# Editing a nanobody against 5-aminolevulinic acid synthase

The starting design is a nanobody modelled against 5-aminolevulinic acid synthase from Paracoccaceae, possibly just one domain of the enzyme. Every structure and binding outcome here comes from computation, not from measurement.

Target sequence: MSLRAITILSLTLLAAPALAQTATVETAKLGKSQVTLTAHSFLTPEELQTLRLVMTNKQALSVFLPGKPANFSALAVSPSEGFIRGGKPVASAAAVADLPDVDTARLNALQSCDKARAKASEPCVVVLEVGPAKKK

Starting nanobody: QVQLAETGGGLVQPGGARTLSCAASESISSFFVMGWYRQAPGKPRELVAEISDDGSTNYGDSLKGRFTISRDNAANTVNLQMNNLAPEDTALYYCNAKRVSGLGLDDYWGQGTQVTVSS

Predicted complex (target, then binder):
Amino acid sequence: MSLRAITILSLTLLAAPALAQTATVETAKLGKSQVTLTAHSFLTPEELQTLRLVMTNKQALSVFLPGKPANFSALAVSPSEGFIRGGKPVASAAAVADLPDVDTARLNALQSCDKARAKASEPCVVVLEVGPAKKK
Amino acid sequence: QVQLAETGGGLVQPGGARTLSCAASESISSFFVMGWYRQAPGKPRELVAEISDDGSTNYGDSLKGRFTISRDNAANTVNLQMNNLAPEDTALYYCNAKRVSGLGLDDYWGQGTQVTVSS
Repeated sequence: MSLRAITILSLTLLAAPALAQTATVETAKLGKSQVTLTAHSFLTPEELQTLRLVMTNKQALSVFLPGKPANFSALAVSPSEGFIRGGKPVASAAAVADLPDVDTARLNALQSCDKARAKASEPCVVVLEVGPAKKK
Repeated sequence: QVQLAETGGGLVQPGGARTLSCAASESISSFFVMGWYRQAPGKPRELVAEISDDGSTNYGDSLKGRFTISRDNAANTVNLQMNNLAPEDTALYYCNAKRVSGLGLDDYWGQGTQVTVSS
């Protein structure tokens, strides 16, 4: 007499995502790096297209944020100014590379951007971060 | 100054085929993405096909697998093979090339070549 155990497959409920507050976070692995886009609603279609190209193309990333794969980089922009206007880079946008950790990269990018932005412009936010790809 | 020149347009019968070619004034390897867009009268410009410098491709949703993009490094061209053409494929077809310099997007467009599928 043999009992057959019927394995009940546990159905993992995919919870509906909570409504994003002001931005969607997108991540991608690109070689040995992980690239994180915070897709703020103020970003123009040209700016988003550029950031998504950077997230998926090694050559574009190396030009945009040139840094070693083991190190951390960030881009900060003022929501009022962005980083591309009229097809040209915006002077207040701050790209920093080769920092020892993500917090240092974020702080340096924000400080440089806030120093360069016009007084009337909104305070800077980070829109792109690069660091080593995470281990499993 | 980058120049893109499209060739291969013209009048074609329904069910016919065409190959569009885009020649660039500099090496196509210098661009991160090249592709084809089209614009029919009264409609917005839409993606037809694109090819990245690593050879990966992306196609517009409306093509039903009828179009193939390829690159020819020896001829320095990006080509679009269009098969089983229908009147809805009538449009001005533009070559596009993209790269990033600093924090800016370099976005180059050709003048376009007309493809007309007679009804």

Residues are numbered sequentially along each chain, without an antibody numbering scheme. All three binding loops of the nanobody reach the target. In CDR1, F32 rests against the target's N57, Q59 and A60. In CDR2, D53 hydrogen-bonds to the target's N57. In CDR3, K98 lies against the target's Q49, V100 against F64, and L103 against F64, L75 and P89.

All edits are in the binder. Each design is compared with the baseline, meaning the best design so far.

## Design 1: G104Y

G104 in CDR3 only grazes the target's loop residues I84 and P89. What happens when it gains a tyrosine side chain?

Prediction: The design ranks worse and has no reliable pose. A broad, rigid ring may be hard to fit against this loop.

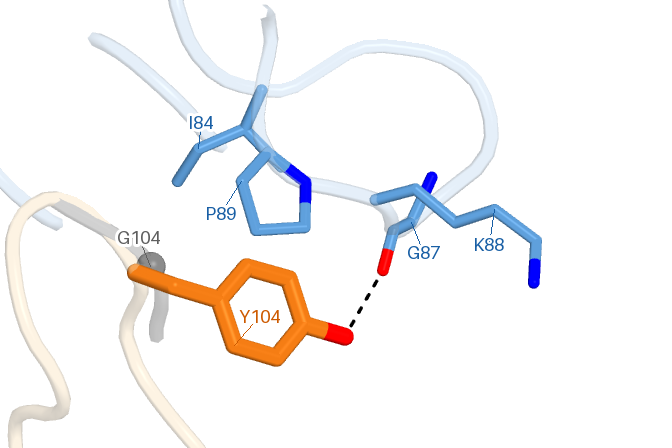
G104Y near the target's I84, G87, K88 and P89, with the old side chain in gray, the new one in orange and target residues in blue. Dashes in these pictures mark polar contacts in a single prediction; some don't hold up in repeat predictions, and the text doesn't count them.

## Design 2: K98R and L103F

In CDR3, K98 touches the target's Q49, while L103 sits against F64, L75 and P89. How do arginine and phenylalanine compare with them?

Prediction: The pair underperforms in silico, and the binder's placement is uncertain. Both edits keep the general chemistry but add bulk, so crowding is plausible, though either could be responsible.

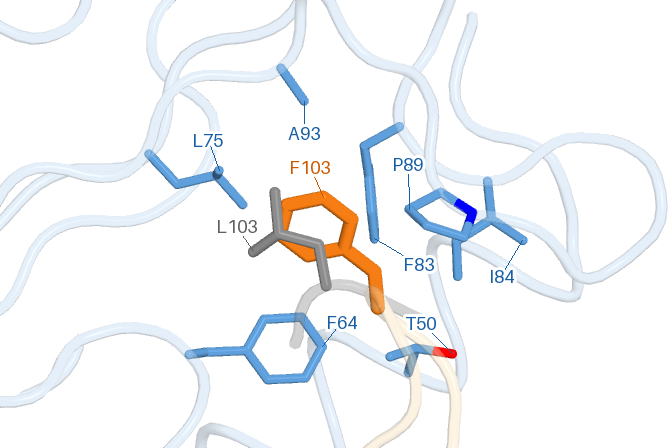
L103F among target residues including F64, L75, I84 and P89.

## Design 3: D53M and S101K

The binder's D53 hydrogen-bonds to the target's N57, and S101 in CDR3 brushes V63. What do methionine and lysine do in their places?

Prediction: Predicted affinity decreases, and no dependable pose emerges. Methionine is a poor substitute for aspartate as a hydrogen-bond acceptor, which may matter, but its effect cannot be separated from the lysine's.

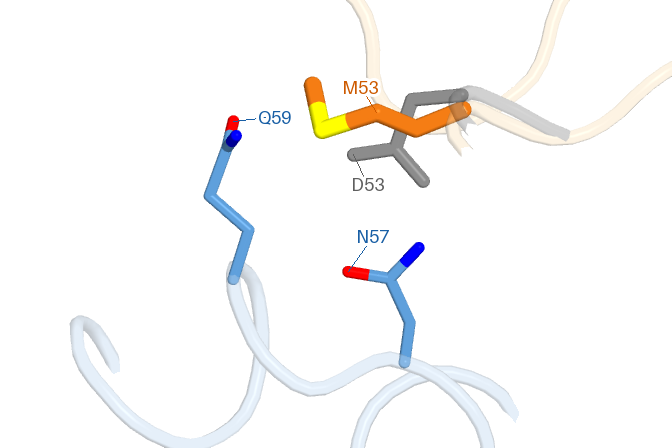
D53M overlaid on the baseline pose, beside the target's N57 and Q59.

## Design 4: F32P

F32 in CDR1 lays its ring against the target's N57, Q59 and A60. How does a small, rigid proline fare here?

Prediction: The design outperforms the baseline in silico by a wide margin, and F32P is carried forward. P32 touches the target's L53, N57 and Q59. The backbone of the binder's S29 gains a hydrogen bond to Q59, and V100 now also reaches A60 and V63. Since contacts appear in two loops, the smaller residue probably lets the whole binder settle closer.

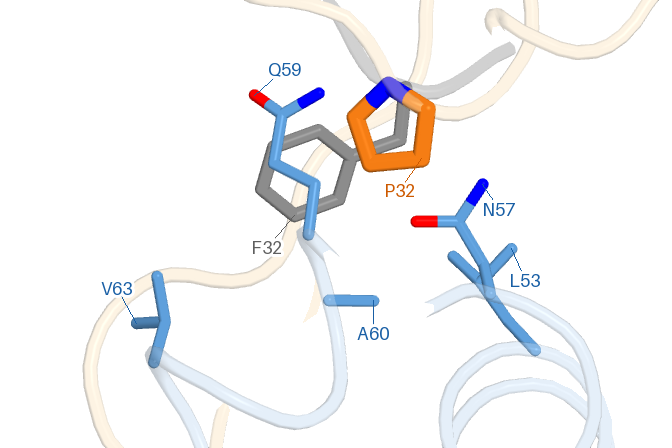
F32P with the target's L53, N57, Q59, A60 and V63.

## Design 5: V100P

V100 in CDR3 now meets A60, V63 and F64 on a target helix. What does proline do at this position?

Prediction: The edit is predicted to be severely damaging, leaving no credible pose. Valine's branched, nonpolar side chain seems well matched to this hydrophobic surface. Proline changes that shape, removes a backbone NH and may bend the loop away.

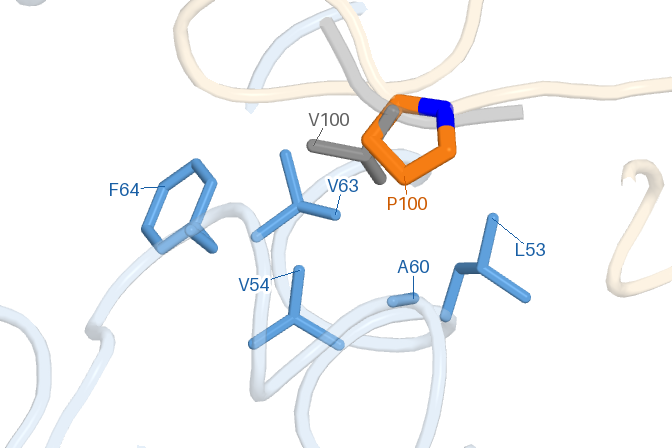
V100P overlaid on the baseline pose, near the target's L53, A60, V63 and F64.

## Design 6: G104L

In this baseline, the binder's G104 makes only glancing contact with the target's T50 and I84. What is the effect of leucine?

Prediction: Predicted affinity increases, and G104L joins F32P in the baseline. L104 nestles against the target's I84, G87, K88 and P89, burying loop surface that glycine leaves uncovered. Leucine may fit where tyrosine did not because it is smaller and more adaptable, although tyrosine was tried before F32P.

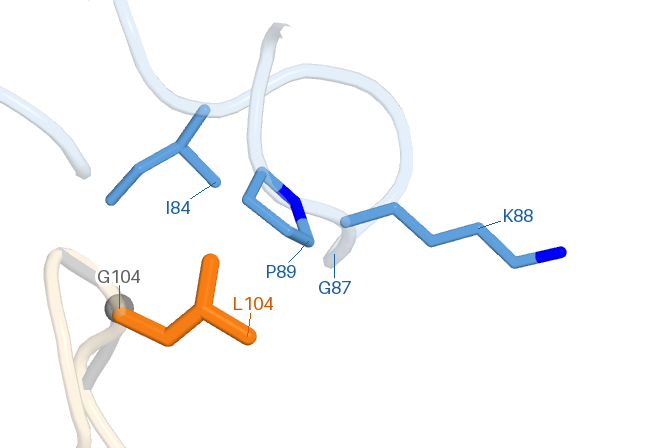
G104L beside the target's I84, G87, K88 and P89.

## Design 7: S52L

S52 in CDR2 lightly touches the target's N57. How does the interface respond to leucine there?

Prediction: The design ranks much worse. L52 finds no lasting contact with the target, and the binder's P32 loses a contact with A60 that it has in the baseline. The larger, nonpolar side chain may disturb the neighboring loops while offering nothing to the polar N57.

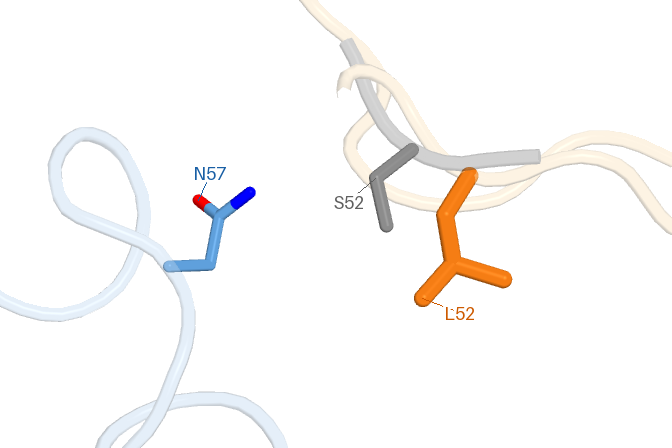
S52L near the target's N57.

## Design 8: L103I and L104W

The binder's L103 contacts the target's F64 and L75, while L104 covers I84, G87, K88 and P89. What follows from changing them to isoleucine and tryptophan?

Prediction: Predicted affinity decreases sharply. I103 keeps F64 but loses L75, and W104, despite its size, holds only I84 and P89. Leucine's shape appears to suit this region, though the loss cannot be assigned to either edit alone.

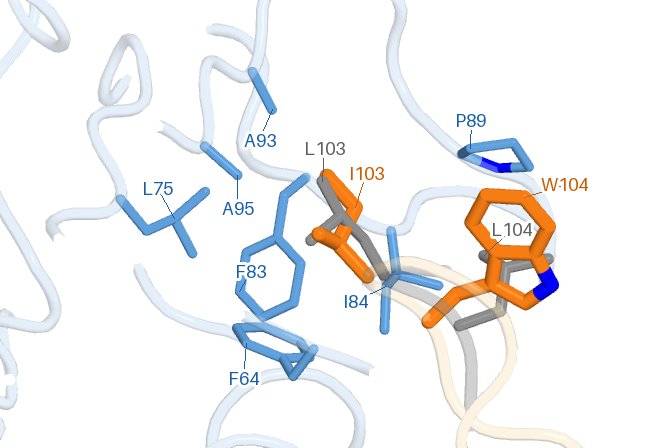
L103I and L104W with target residues including F64, L75, I84 and P89.

## Design 9: S30H

S30 in CDR1 skims the target's Q59. What difference does histidine make?

Prediction: The edit is predicted to be tolerated, with about the same rank, and is not kept. H30 also just skims Q59, suggesting that this side chain lies at the edge of the interface.

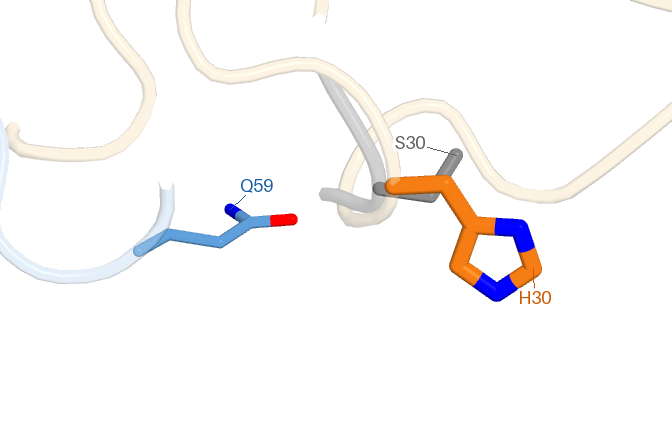
S30H near the target's Q59.

## Design 10: D53L

The binder's D53 now hydrogen-bonds to both N57 and Q59 of the target. How does leucine, similar in shape but nonpolar, compare?

Prediction: It underperforms badly in silico. The leucine makes only faint contact with N57 and Q59, and the bond from the binder's S29 backbone to Q59 also disappears. These two target amides seem to need a polar partner, which would also fit the result with methionine in design 3.

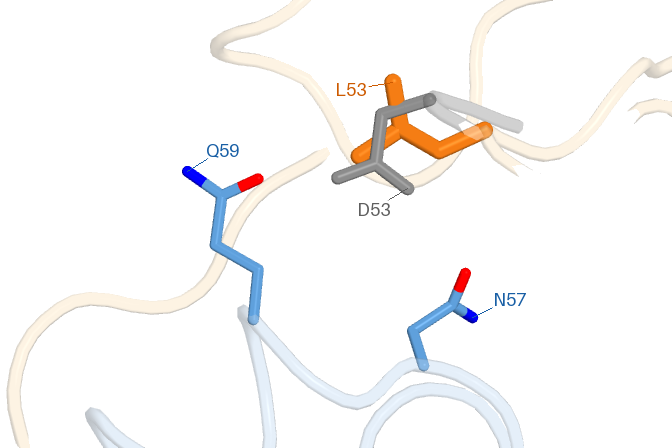
The binder's D53L beside the target's N57 and Q59.

## Design 11: F31Y

F31 in CDR1 has only marginal contact with the target's Q59. What does adding a hydroxyl to its ring do?

Prediction: Predicted affinity is essentially unchanged, so F31 stays. Y31 is just as marginal to Q59, and its hydroxyl apparently finds no partner on the target.

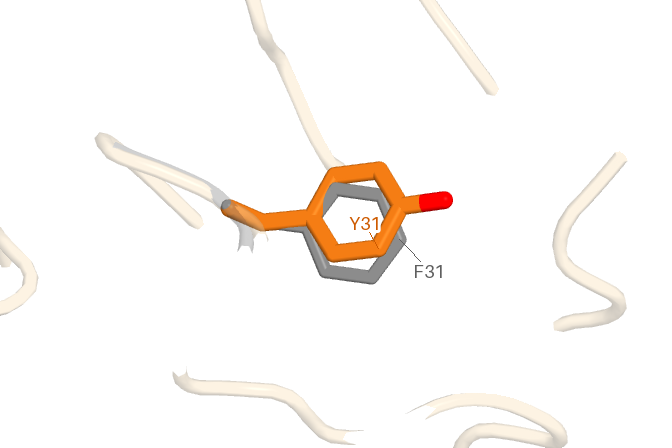
F31Y, with no target residue close enough to be drawn.

## Design 12: S29D and P32L

The binder's S29 bonds through its backbone to the target's Q59. P32 now touches L53, N57, Q59 and A60, with a backbone hydrogen bond to N57. How do aspartate at 29 and leucine at 32 perform?

Prediction: Together they are predicted to be highly damaging, and the pose becomes unreliable. Leucine may restore some of the bulk removed with phenylalanine, or the new charge at 29 may unsettle CDR1.

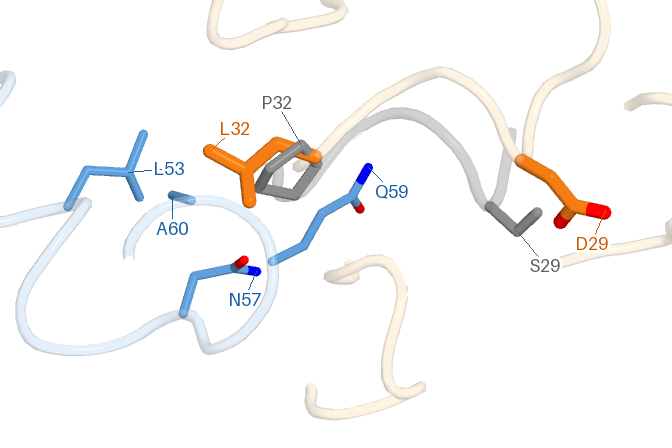
P32L and S29D with the target's L53, N57, Q59 and A60.

## Design 13: P32N and S101R

The binder's P32 sits against the target's L53, N57, Q59 and A60 and bonds to N57 through its backbone, while S101 brushes V63. What do asparagine and arginine bring?

Prediction: The design ranks better, and both edits enter the baseline alongside G104L. N32 keeps L53, N57, A60 and the backbone bond, while R101 still only brushes V63. The binder's V100 gains contact with the target's L53, but S29 and D53 lose their hydrogen bonds to Q59.

A compact, polar asparagine plausibly suits a spot next to N57. Still, this exchange of contacts does not clearly explain the gain, and neither edit can take the credit alone.

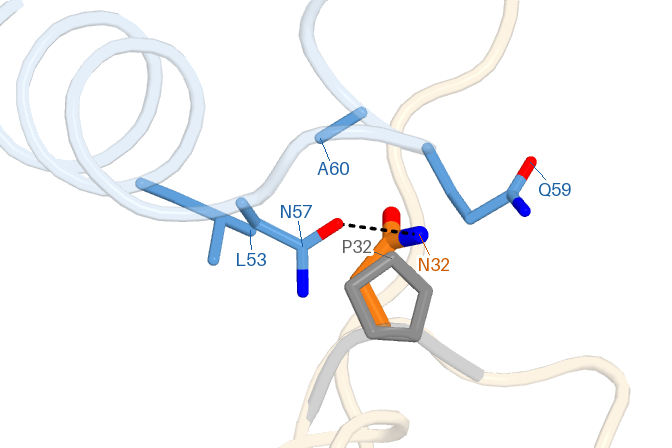
P32N with the target's L53, N57, Q59 and A60.

## Design 14: N58K

The binder's N58 in CDR2 has no persistent contact with the target. What does a positively charged lysine change?

Prediction: The rank is about level, and the baseline stands. The lysine makes no steady contact either, so it probably faces solvent.

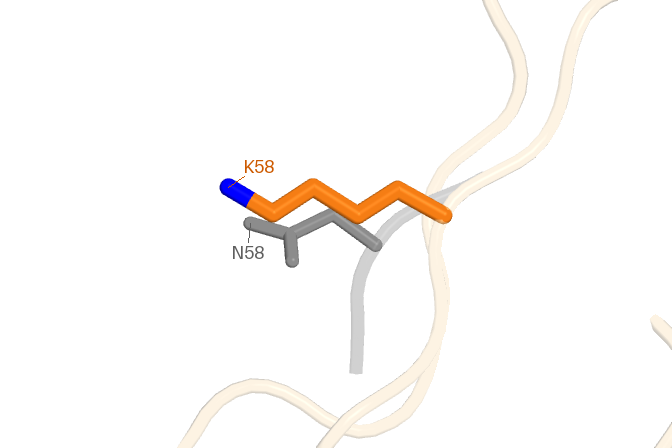
The binder's N58K, with no target residue near enough to show.

## Design 15: N32R

The binder's N32 lies against the target's L53, N57 and A60, with its backbone bonded to N57. How does arginine behave in this spot?

Prediction: Predicted affinity drops steeply, with no trustworthy pose. Arginine is probably too long, and its charge may sit poorly near the target's K58. Size is the simplest reading of this position: proline and asparagine appear in the better designs, and phenylalanine, leucine and arginine in the poorer ones.

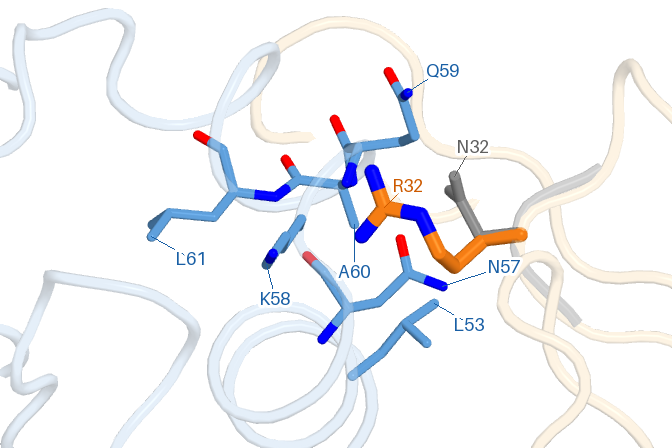
N32R overlaid on the baseline pose, near target residues including L53, N57, K58 and A60.

## Design 16: S56T

S56 in CDR2 makes no sustained contact with the target. What comes of threonine's extra methyl group?

Prediction: The edit is predicted to be neutral and is not kept. T56 likewise stays clear of the target, which likely explains why little changes.

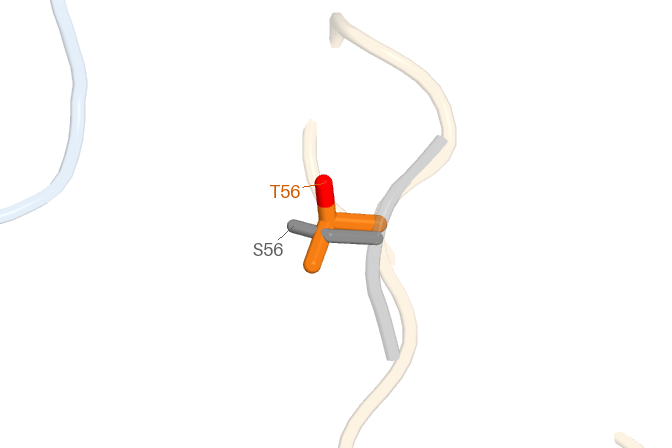
S56T, with no target residue within drawing range.

## The final design

The best design overall is design 13, which differs from the start by F32N, S101R and G104L. It ranks far better than the starting nanobody, and its interface is predicted with confidence.

Final nanobody: QVQLAETGGGLVQPGGARTLSCAASESISSFNVMGWYRQAPGKPRELVAEISDDGSTNYGDSLKGRFTISRDNAANTVNLQMNNLAPEDTALYYCNAKRVRGLLLDDYWGQGTQVTVSS

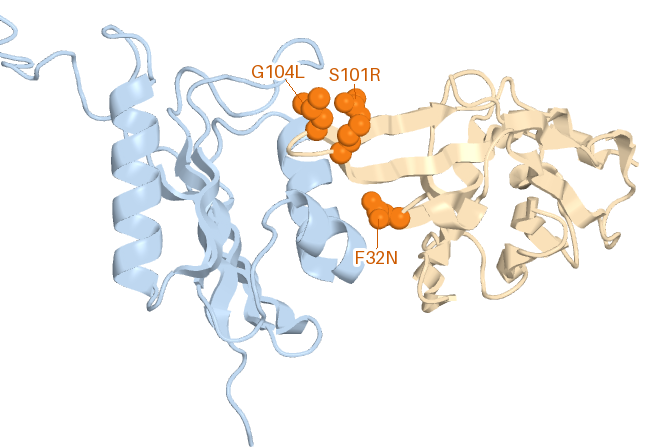
The whole final complex, with the target in pale blue, the binder in pale orange and the side chains that differ from the start as orange spheres.

## What this target wants from a binder

Around the target's N57, the predictions favor compact residues and hydrogen bonding. Binder position 32 does best with proline or asparagine, which fit against the target's L53 and A60 while the backbone bonds to N57. The binder's V33 adds contact with L53. Position 53 of the binder favors aspartate, which bonds to N57 and rests against Q59, and neighboring position 52 favors serine over leucine.

In CDR3, the predictions favor medium-sized aliphatic side chains. V100 covers the target's L53, A60, V63 and F64, and L103 also meets F64. L104 lies against the target's I84, K88 and P89, while L105, never edited, contacts Q49 and T50.

They disfavor long or bulky residues at binder position 32, nonpolar replacements at 52 and 53, proline at 100 and large rings at 104. A ring at 103 is also suspect, though it was tried only alongside another edit. The substitutions at 30, 31, 56 and 58, which have little or no contact with the target, leave predicted affinity about where it was.